# Antibody variants against the NADH:ubiquinone oxidoreductase B8 subunit

A loop glutamine, held by the antibody's light chain through both packing and hydrogen bonds, marks this site on the NADH:ubiquinone oxidoreductase B8 subunit of green plants. The structures and binding effects described here are all computed predictions, with no laboratory measurement behind them.

Target sequence: MAWRNSLSKSMQELRIHLCQTSAGSKGVRDFIVANYAEMKKANPHFPILIRECAGTEASLTARYDFGAEKSVNVQGATTGAVQQQLEQLILAGQSMPKSGE

Starting antibody Fv: VH: QVQLVESGGGVVRPGRSLRLSCAASGFTFSDSNMNWVRQAPGKGLEWVAYIFSKDGNKYYRDSVKGRFTISRDDSKNTLYLQMNSLRTEDTAVYYCARYAEYEKNNGEDDVTEAVWGLGTTVTVSS VL: DIVMTQSPLSLSVTPGEPASISCRSSQSLVTILGTNLLDWYLQKPGHSPQLLIYLASNRYSGVPDRFSGSGSGTEYTLKISRVEAEDVGVYYCMQSIRARSTFGQGTKLEIK

Predicted structure:
């Protein structure tokens, strides 16, 4: 709940890469199915970029202010572990310099 | 300008080897997943091999597995196909290709341009 | 591997008349996001394949609006509303839902 409201406040963009068919991306696929609608509802103008690519390992990438990026590999992760990693990307952004300060 | 240029084709006897090269320009090669696709004379398109961009994961059609090796050198923007133990049925024009890739953003699909080379001819005959 | 089956394999069309090409896949090409990973290519005589339609129904940049694609799941159709001489060539459907991509057999379009 609270983490969804923090997305657009902590980062400029979230990119999700996944394989549309592999077992290693099941956790990310299930995470998207369960959470995407509420993430967009809580952050209607926030870019969530989803790339389905055959054979890719699953990953989350946050883009922050000043061009900073952080990526995490979530290959083989459960849906809950994917959420935990996204929460860590949010926490990282909350401690970073912001362009509006 | 986005471009792929193949080279290294030729006429060889069965059992010999060839290495095909594909020079890429006008796009970020290191971010691109790449394919080799072949076309035997008078026949349709046939996928041969696929290499993923970052970790070098590789996939092959069954008829070439163990004989062909796809590889890449991102510092030279070049894709390779090492073809060993060539057979007459490997005779074809070989294309280097980056397929269109799709990214969903706010429910809309952005497409990355598909790029194909002009092909290089491999003839395997006695 | 996913088998792609085109029908017909050959068409002879009078200029100005419509053409229709079907493509069936042995497995669904729809992703969890509802995306149909089916593309149509045209290979003109002596040329490399060129993208016409992506994701089943979207015309690629520069493709005339007389080309249209439709379908979902395992059945897809390419239509040309009025065939012109420049449309001659071989049409292929291709799936990219798997790393091991596959093409249909091709449909050769000729002018009568």

Numbering is sequential along each chain and follows no antibody scheme. The glutamine is target Q20. In the starting model, the light chain covers it and target E52, heavy-chain CDR-H3 lies along the target strand from L49 to R51, and CDR-H2 faces the target loop from A54 to E57. Each design adds swaps to the working design, the best so far, and they carry forward only if it becomes the new working design.

Design 1. Light-chain T31N replaces a CDR-L1 threonine that rests against target Q20 and E52 and hydrogen-bonds to E52, while light-chain R98K changes a CDR-L3 contact with target T21. Predicted affinity decreases sharply. The antibody can no longer be placed with confidence. Lysine at 98 is tolerated in another pairing, so a disturbed threonine hydrogen bond is the likelier cause.

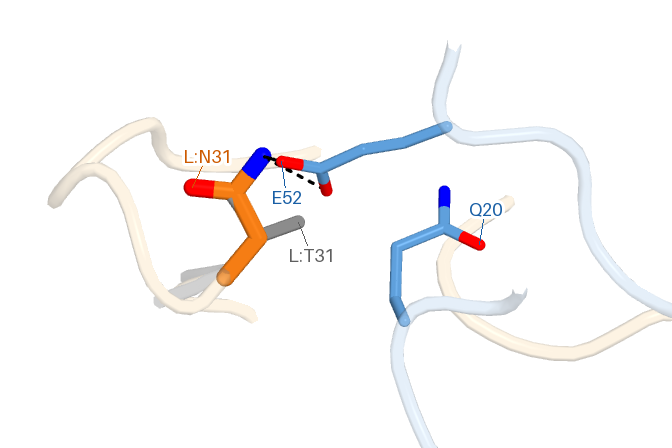
Light-chain T31N is shown with the old side chain gray, the new one orange, and target Q20 and E52 blue. In every panel, a dashed line is a polar contact in that particular model; a bond that most other predictions lack is treated as absent in the text.

Design 2. Heavy-chain E101N and K104F both fall in CDR-H3, where E101 has no consistent target contact and K104 hydrogen-bonds to target I50, backbone to backbone. The pair is predicted to weaken binding greatly. No reliable pose emerges, and since neither old side chain has a clear partner, the contacts do not explain the loss.

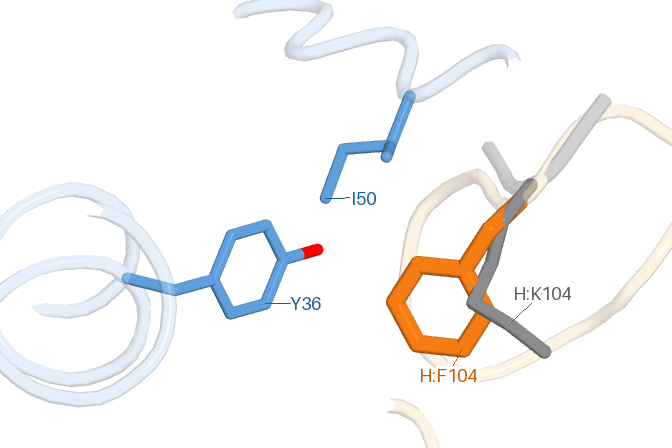
Heavy-chain K104F is shown with target Y36 and I50.

Design 3. Light-chain R98K and A99L alter CDR-L3 neighbours that lie against target T21 and A54, respectively. Together they are predicted to be neutral. The lysine grazes target T21 and A54, the leucine grazes A54 and G55, and light-chain L33 loses contact with target I50. This stretch of CDR-L3 seems to have room for different side chains.

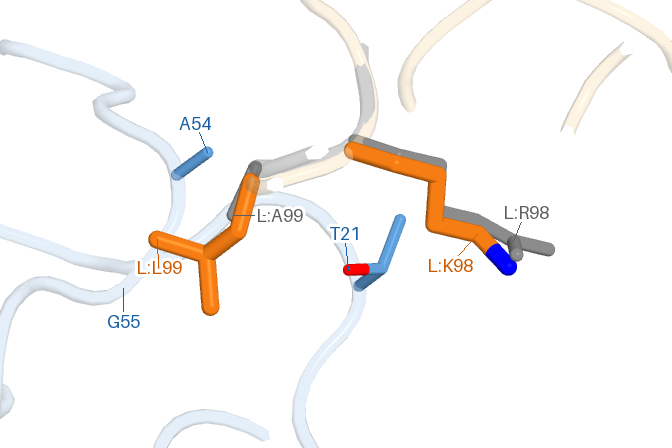
Light-chain R98K and A99L appear beside target T21, A54 and G55.

Design 4. Light-chain L37T shortens a CDR-L1 leucine that leans on target Q20. Computed binding goes down, and the pose becomes uncertain. Threonine is more polar and branches nearer the backbone, so it probably cannot cover the glutamine as leucine does.

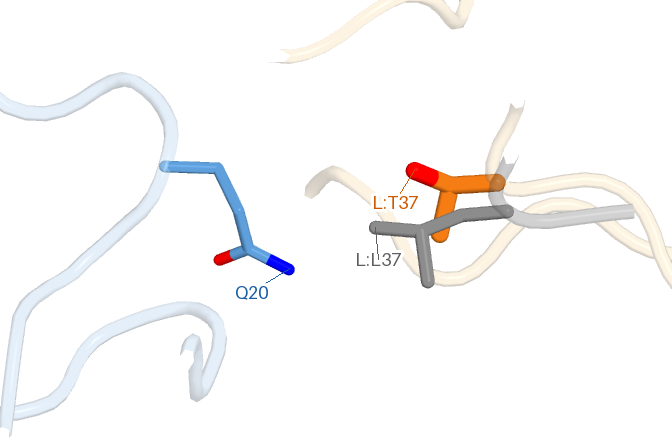
Light-chain L37T is drawn with target Q20.

Design 5. Heavy-chain K104Y changes the residue whose backbone pairs with target I50, and heavy-chain N106D replaces a hydrogen-bond partner of target K40. Predicted affinity increases greatly, and this becomes the working design. The tyrosine keeps the backbone bond and adds packing against target Y36 and I50. The aspartate lies against target K40, with a backbone hydrogen bond to Y36. A ring covering hydrophobic surface and an acid near a lysine could both help, though neither swap is tested alone. A ring at 104 is no guarantee: design 2 may suffer from its accompanying swap, or from lacking the hydroxyl or the aspartate.

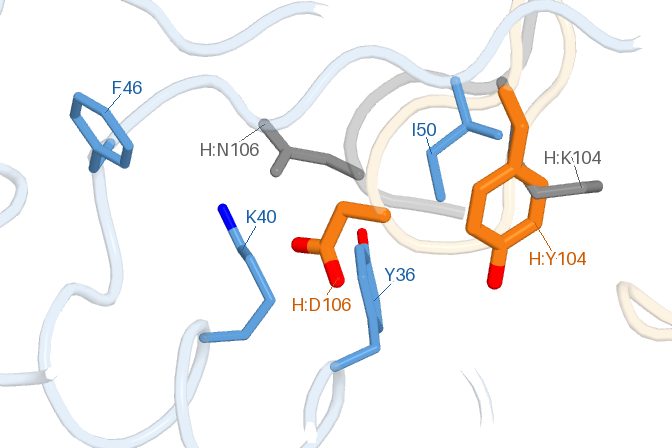
Heavy-chain K104Y and N106D are shown among target Y36, K40, F46 and I50.

Design 6. Heavy-chain D55G removes a CDR-H2 aspartate that sits near the like-charged target E57. The swap is predicted to be strongly deleterious. The complex has no dependable pose, even though a possible repulsion is gone. Glycine may make the loop too flexible to hold its shape.

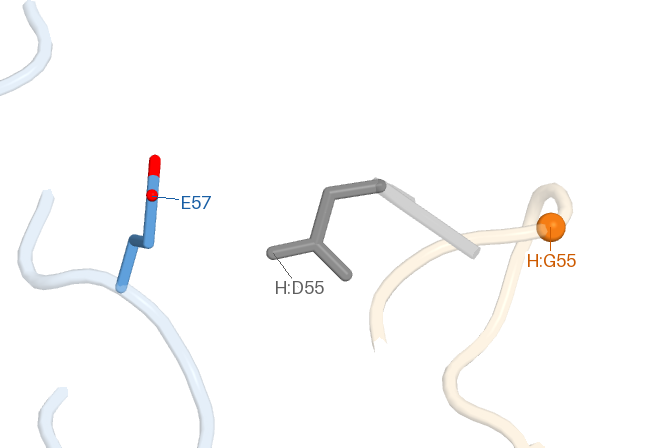
Heavy-chain D55G is laid onto the earlier design's pose beside target E57.

Design 7. Light-chain I32L moves a branch in the CDR-L1 side chain that nestles against the target's helical residues R29, I32 and V33. This is expected to reduce affinity substantially. With no trustworthy pose, the new contacts are unknown. The two isomers are alike in size and hydrophobicity, which suggests that this patch selects for shape.

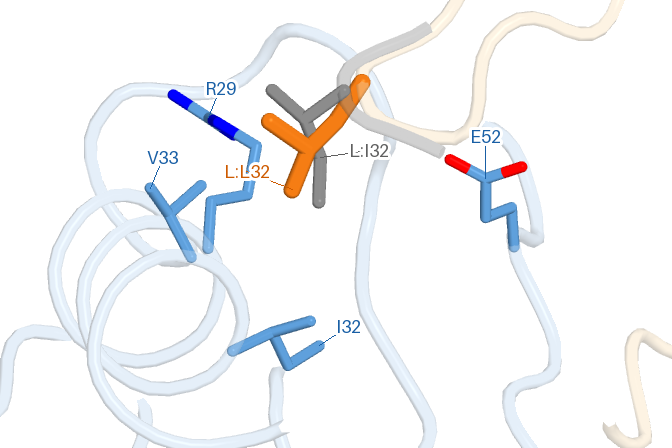
Light-chain I32L appears with target R29, I32, V33 and E52.

Design 8. Light-chain L37I and R98P replace residues that rest on target Q20 and T21, respectively. Computed binding goes down steeply. The isoleucine only brushes Q20, the proline only brushes target T21 and A54, and light-chain S96 loses its backbone hydrogen bond to Q20. Proline may distort CDR-L3, while isoleucine shares the early branching of the threonine in design 4, so either could loosen the hold on Q20.

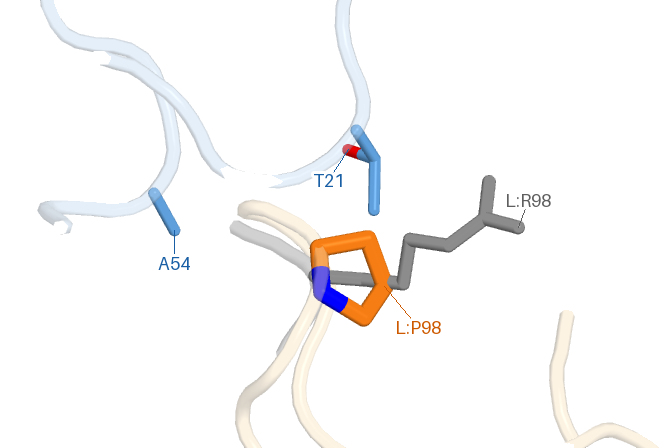
Light-chain R98P is drawn beside target T21 and A54.

Design 9. Heavy-chain Y59N replaces a CDR-H2 tyrosine that makes only glancing contact with target G55 in the working design. The swap is predicted to weaken binding severely. Asparagine finds no lasting contact, and heavy-chain Y50 loses its hydrogen bond to the backbone of target A54. The ring at 59 may therefore matter chiefly as a brace for its neighbours.

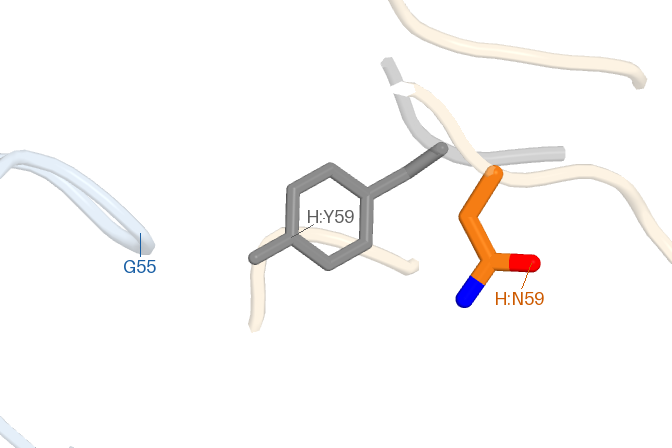
Heavy-chain Y59N is shown near target G55.

Design 10. Heavy-chain D106I puts a hydrophobic side chain in place of the aspartate that contacts target K40 and makes a backbone hydrogen bond to Y36. Predicted affinity decreases markedly, and no convincing pose remains. Both asparagine and aspartate support a defined interface here, so the lysine's surroundings probably favor a small polar partner.

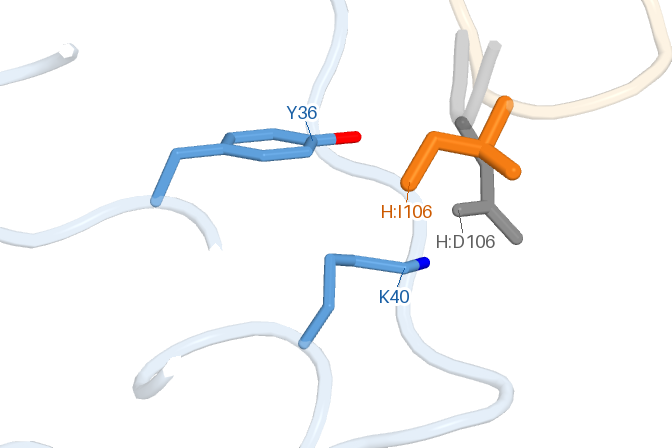
Heavy-chain D106I appears with target Y36 and K40.

Design 11. Light-chain L33Y and L37H replace CDR-L1 leucines, the first lying against target I50 and E52 and the second against Q20. A large reduction in affinity is expected. The antibody's placement is uncertain, perhaps because rigid, more polar rings fit poorly where the leucines sit. Every design that alters position 37 fares worse, so the tyrosine's own effect is unclear.

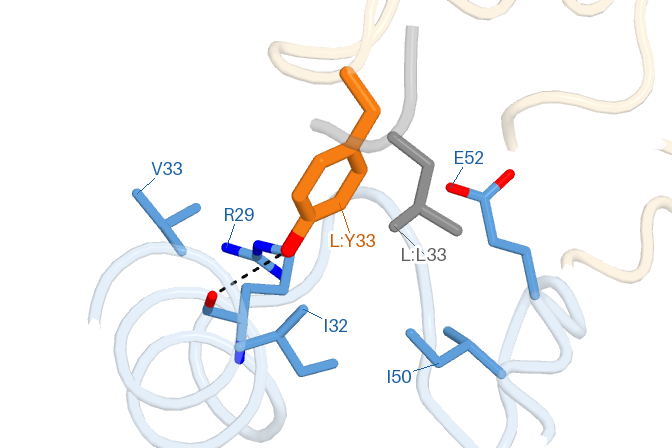
Light-chain L33Y is drawn among target R29, I32, V33, I50 and E52.

Design 12. Light-chain I97F enlarges a CDR-L3 residue that touches target Q20 and T21 and hydrogen-bonds to Q20 through its backbone. The swap is predicted to strengthen binding and joins the working design. Phenylalanine keeps the same partners and the same bond, so no new contact explains the gain. Its broad face may simply cover them more fully.

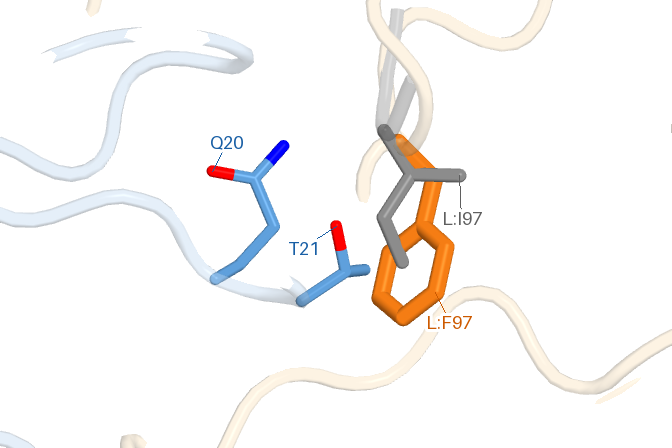
Light-chain I97F is shown against target Q20 and T21.

Design 13. Heavy-chain F52T removes a CDR-H2 ring lying over target G55 and T56, and light-chain T35R lengthens a CDR-L1 residue that just reaches target E52. Computed binding goes up, and both swaps enter the working design. The arginine forms a salt bridge with E52. The threonine stays against target G55, whose backbone gains a hydrogen bond from heavy-chain N57, and heavy-chain Y59 also settles onto G55. The gain could come from the charge pair, a closer approach of CDR-H2, or both.

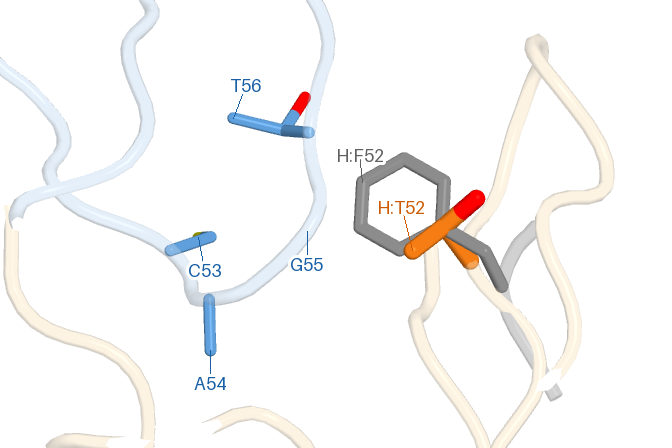
Heavy-chain F52T appears alongside target C53, A54, G55 and T56.

Design 14. Heavy-chain Y50V replaces the tyrosine that contacts target A54 and hydrogen-bonds to its backbone, while heavy-chain T52F returns a ring to the position touching target G55. The combination is predicted to be deleterious. Valine makes no stable contact, and phenylalanine covers A54 and G55. Heavy-chain N57 loses its bond to G55, and heavy-chain D55 loses the packing and hydrogen bond it has with target E57 in the working design. Either swap could be shifting CDR-H2 away from the target backbone.

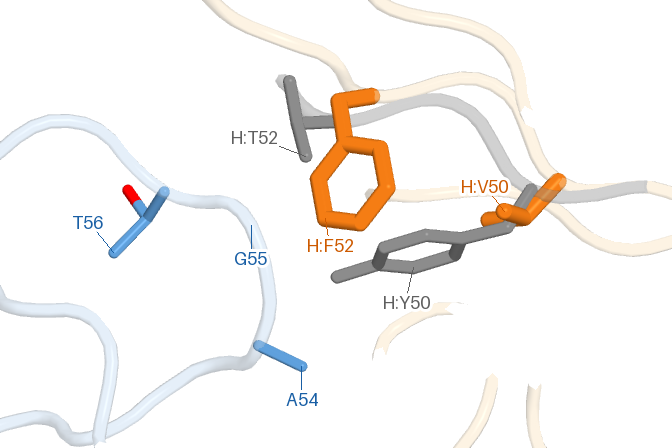
Heavy-chain T52F and Y50V are shown with target A54, G55 and T56.

Design 15. Heavy-chain E101R reverses the charge of a residue that now rests on target C53, and heavy-chain Y102P replaces a ring that skims target I50, R51 and E52. Predicted affinity decreases. The arginine keeps the C53 contact but brings positive charge close to R51, while the proline lightly touches I50 and R51. Repulsion and a constrained CDR-H3 backbone are both plausible causes.

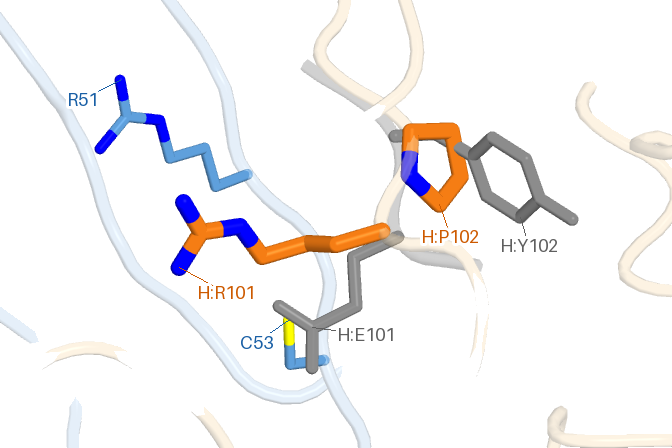
Heavy-chain E101R and Y102P are drawn with target R51 and C53.

Design 16. Heavy-chain D55R replaces the aspartate that lies against target E57 and hydrogen-bonds to its backbone despite their like charges. Computed binding stays about level, so the working design keeps its aspartate. Arginine retains the packing and trades the hydrogen bond for a salt bridge with E57, an exchange that may roughly cancel out.

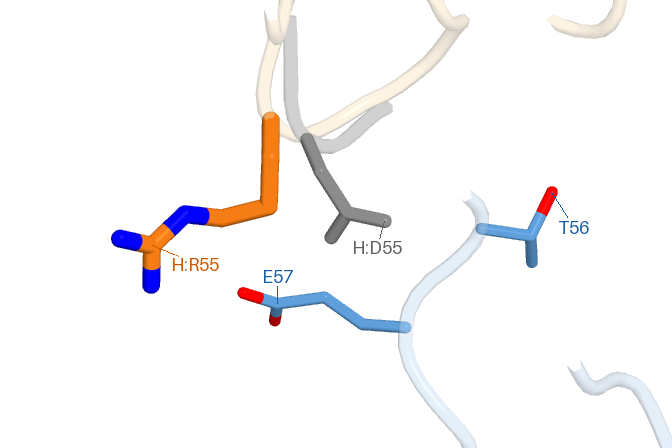
Heavy-chain D55R appears beside target T56 and E57.

Design 17. Heavy-chain A114S changes a CDR-H3 residue with no regular target contact, and light-chain R98D reverses a charge resting on target T21. The pair is predicted to be neutral and is not carried forward. The serine also stays clear of the target, the aspartate grazes target Q20 and A54, and light-chain A99 gains contact with A54. A positive charge at 98 appears dispensable.

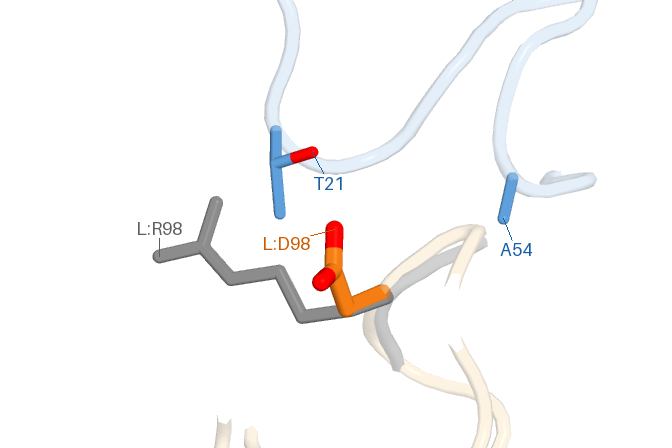
Light-chain R98D is shown with target T21 and A54.

Design 18. Heavy-chain D55K puts lysine in place of the aspartate that contacts target E57 and bonds to its backbone. Predicted affinity is essentially unchanged, and the working design stands. Lysine lies against E57 with neither a hydrogen bond nor a salt bridge. Taken with designs 6 and 16, this suggests that having a side chain here matters more than its charge or any particular bond.

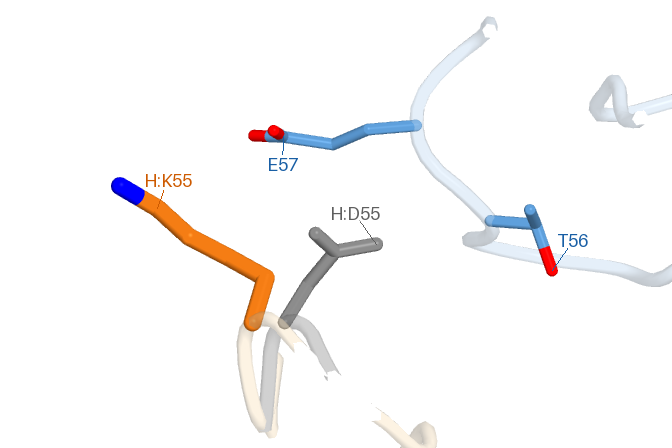
Heavy-chain D55K is drawn next to target T56 and E57.

Design 13 is the best overall, carrying heavy-chain F52T, K104Y and N106D with light-chain T35R and I97F. Its predicted binding is far stronger than that of the starting antibody, and its interface is modelled with confidence.

Final sequence: VH: QVQLVESGGGVVRPGRSLRLSCAASGFTFSDSNMNWVRQAPGKGLEWVAYITSKDGNKYYRDSVKGRFTISRDDSKNTLYLQMNSLRTEDTAVYYCARYAEYEYNDGEDDVTEAVWGLGTTVTVSS VL: DIVMTQSPLSLSVTPGEPASISCRSSQSLVTILGRNLLDWYLQKPGHSPQLLIYLASNRYSGVPDRFSGSGSGTEYTLKISRVEAEDVGVYYCMQSFRARSTFGQGTKLEIK

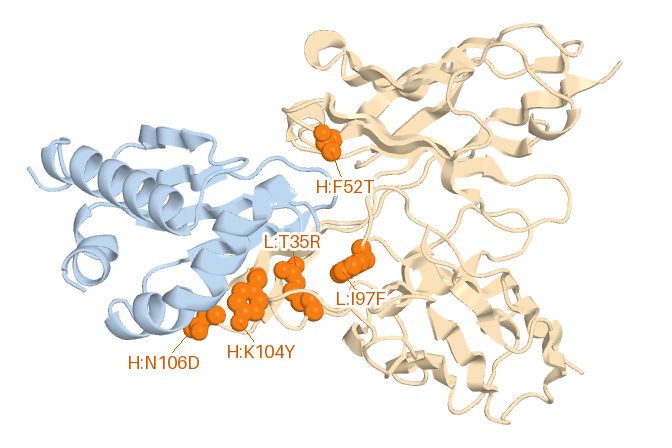
The whole final complex is shown with the target pale blue, the antibody pale orange, and side chains that differ from the start as orange spheres.

The predictions favor a binder that pairs its CDR-H3 backbone with target I50 and covers the adjoining helix. The largest gain comes from heavy-chain Y104 against target Y36 and I50 together with a small, polar D106 by target K40. Heavy-chain E103 forms a salt bridge with target R51, though no swap tests it.

Around target Q20, the models prefer light-chain L37, an aromatic F97, and backbone hydrogen bonds from CDR-L3. Light-chain I32 supplies the hydrophobic shape that suits the target helix. Target E52 is met by a hydrogen bond from light-chain T31, packing from L33 and a salt bridge from R35, although these positions are tested only in paired swaps. Along the target loop from A54 to E57, the favored arrangement has heavy-chain tyrosines at 50 and 59, a compact T52, and hydrogen bonds to the target backbone.

Charge appears flexible at heavy-chain 55 and light-chain 98. The predictions argue against glycine at heavy-chain 55, asparagine at 59 and isoleucine at 106, and against even modest reshaping of light-chain I32 or L37. Prolines at heavy-chain 102 or light-chain 98, and positive charge near target R51, also look best avoided, on the less certain evidence of paired swaps.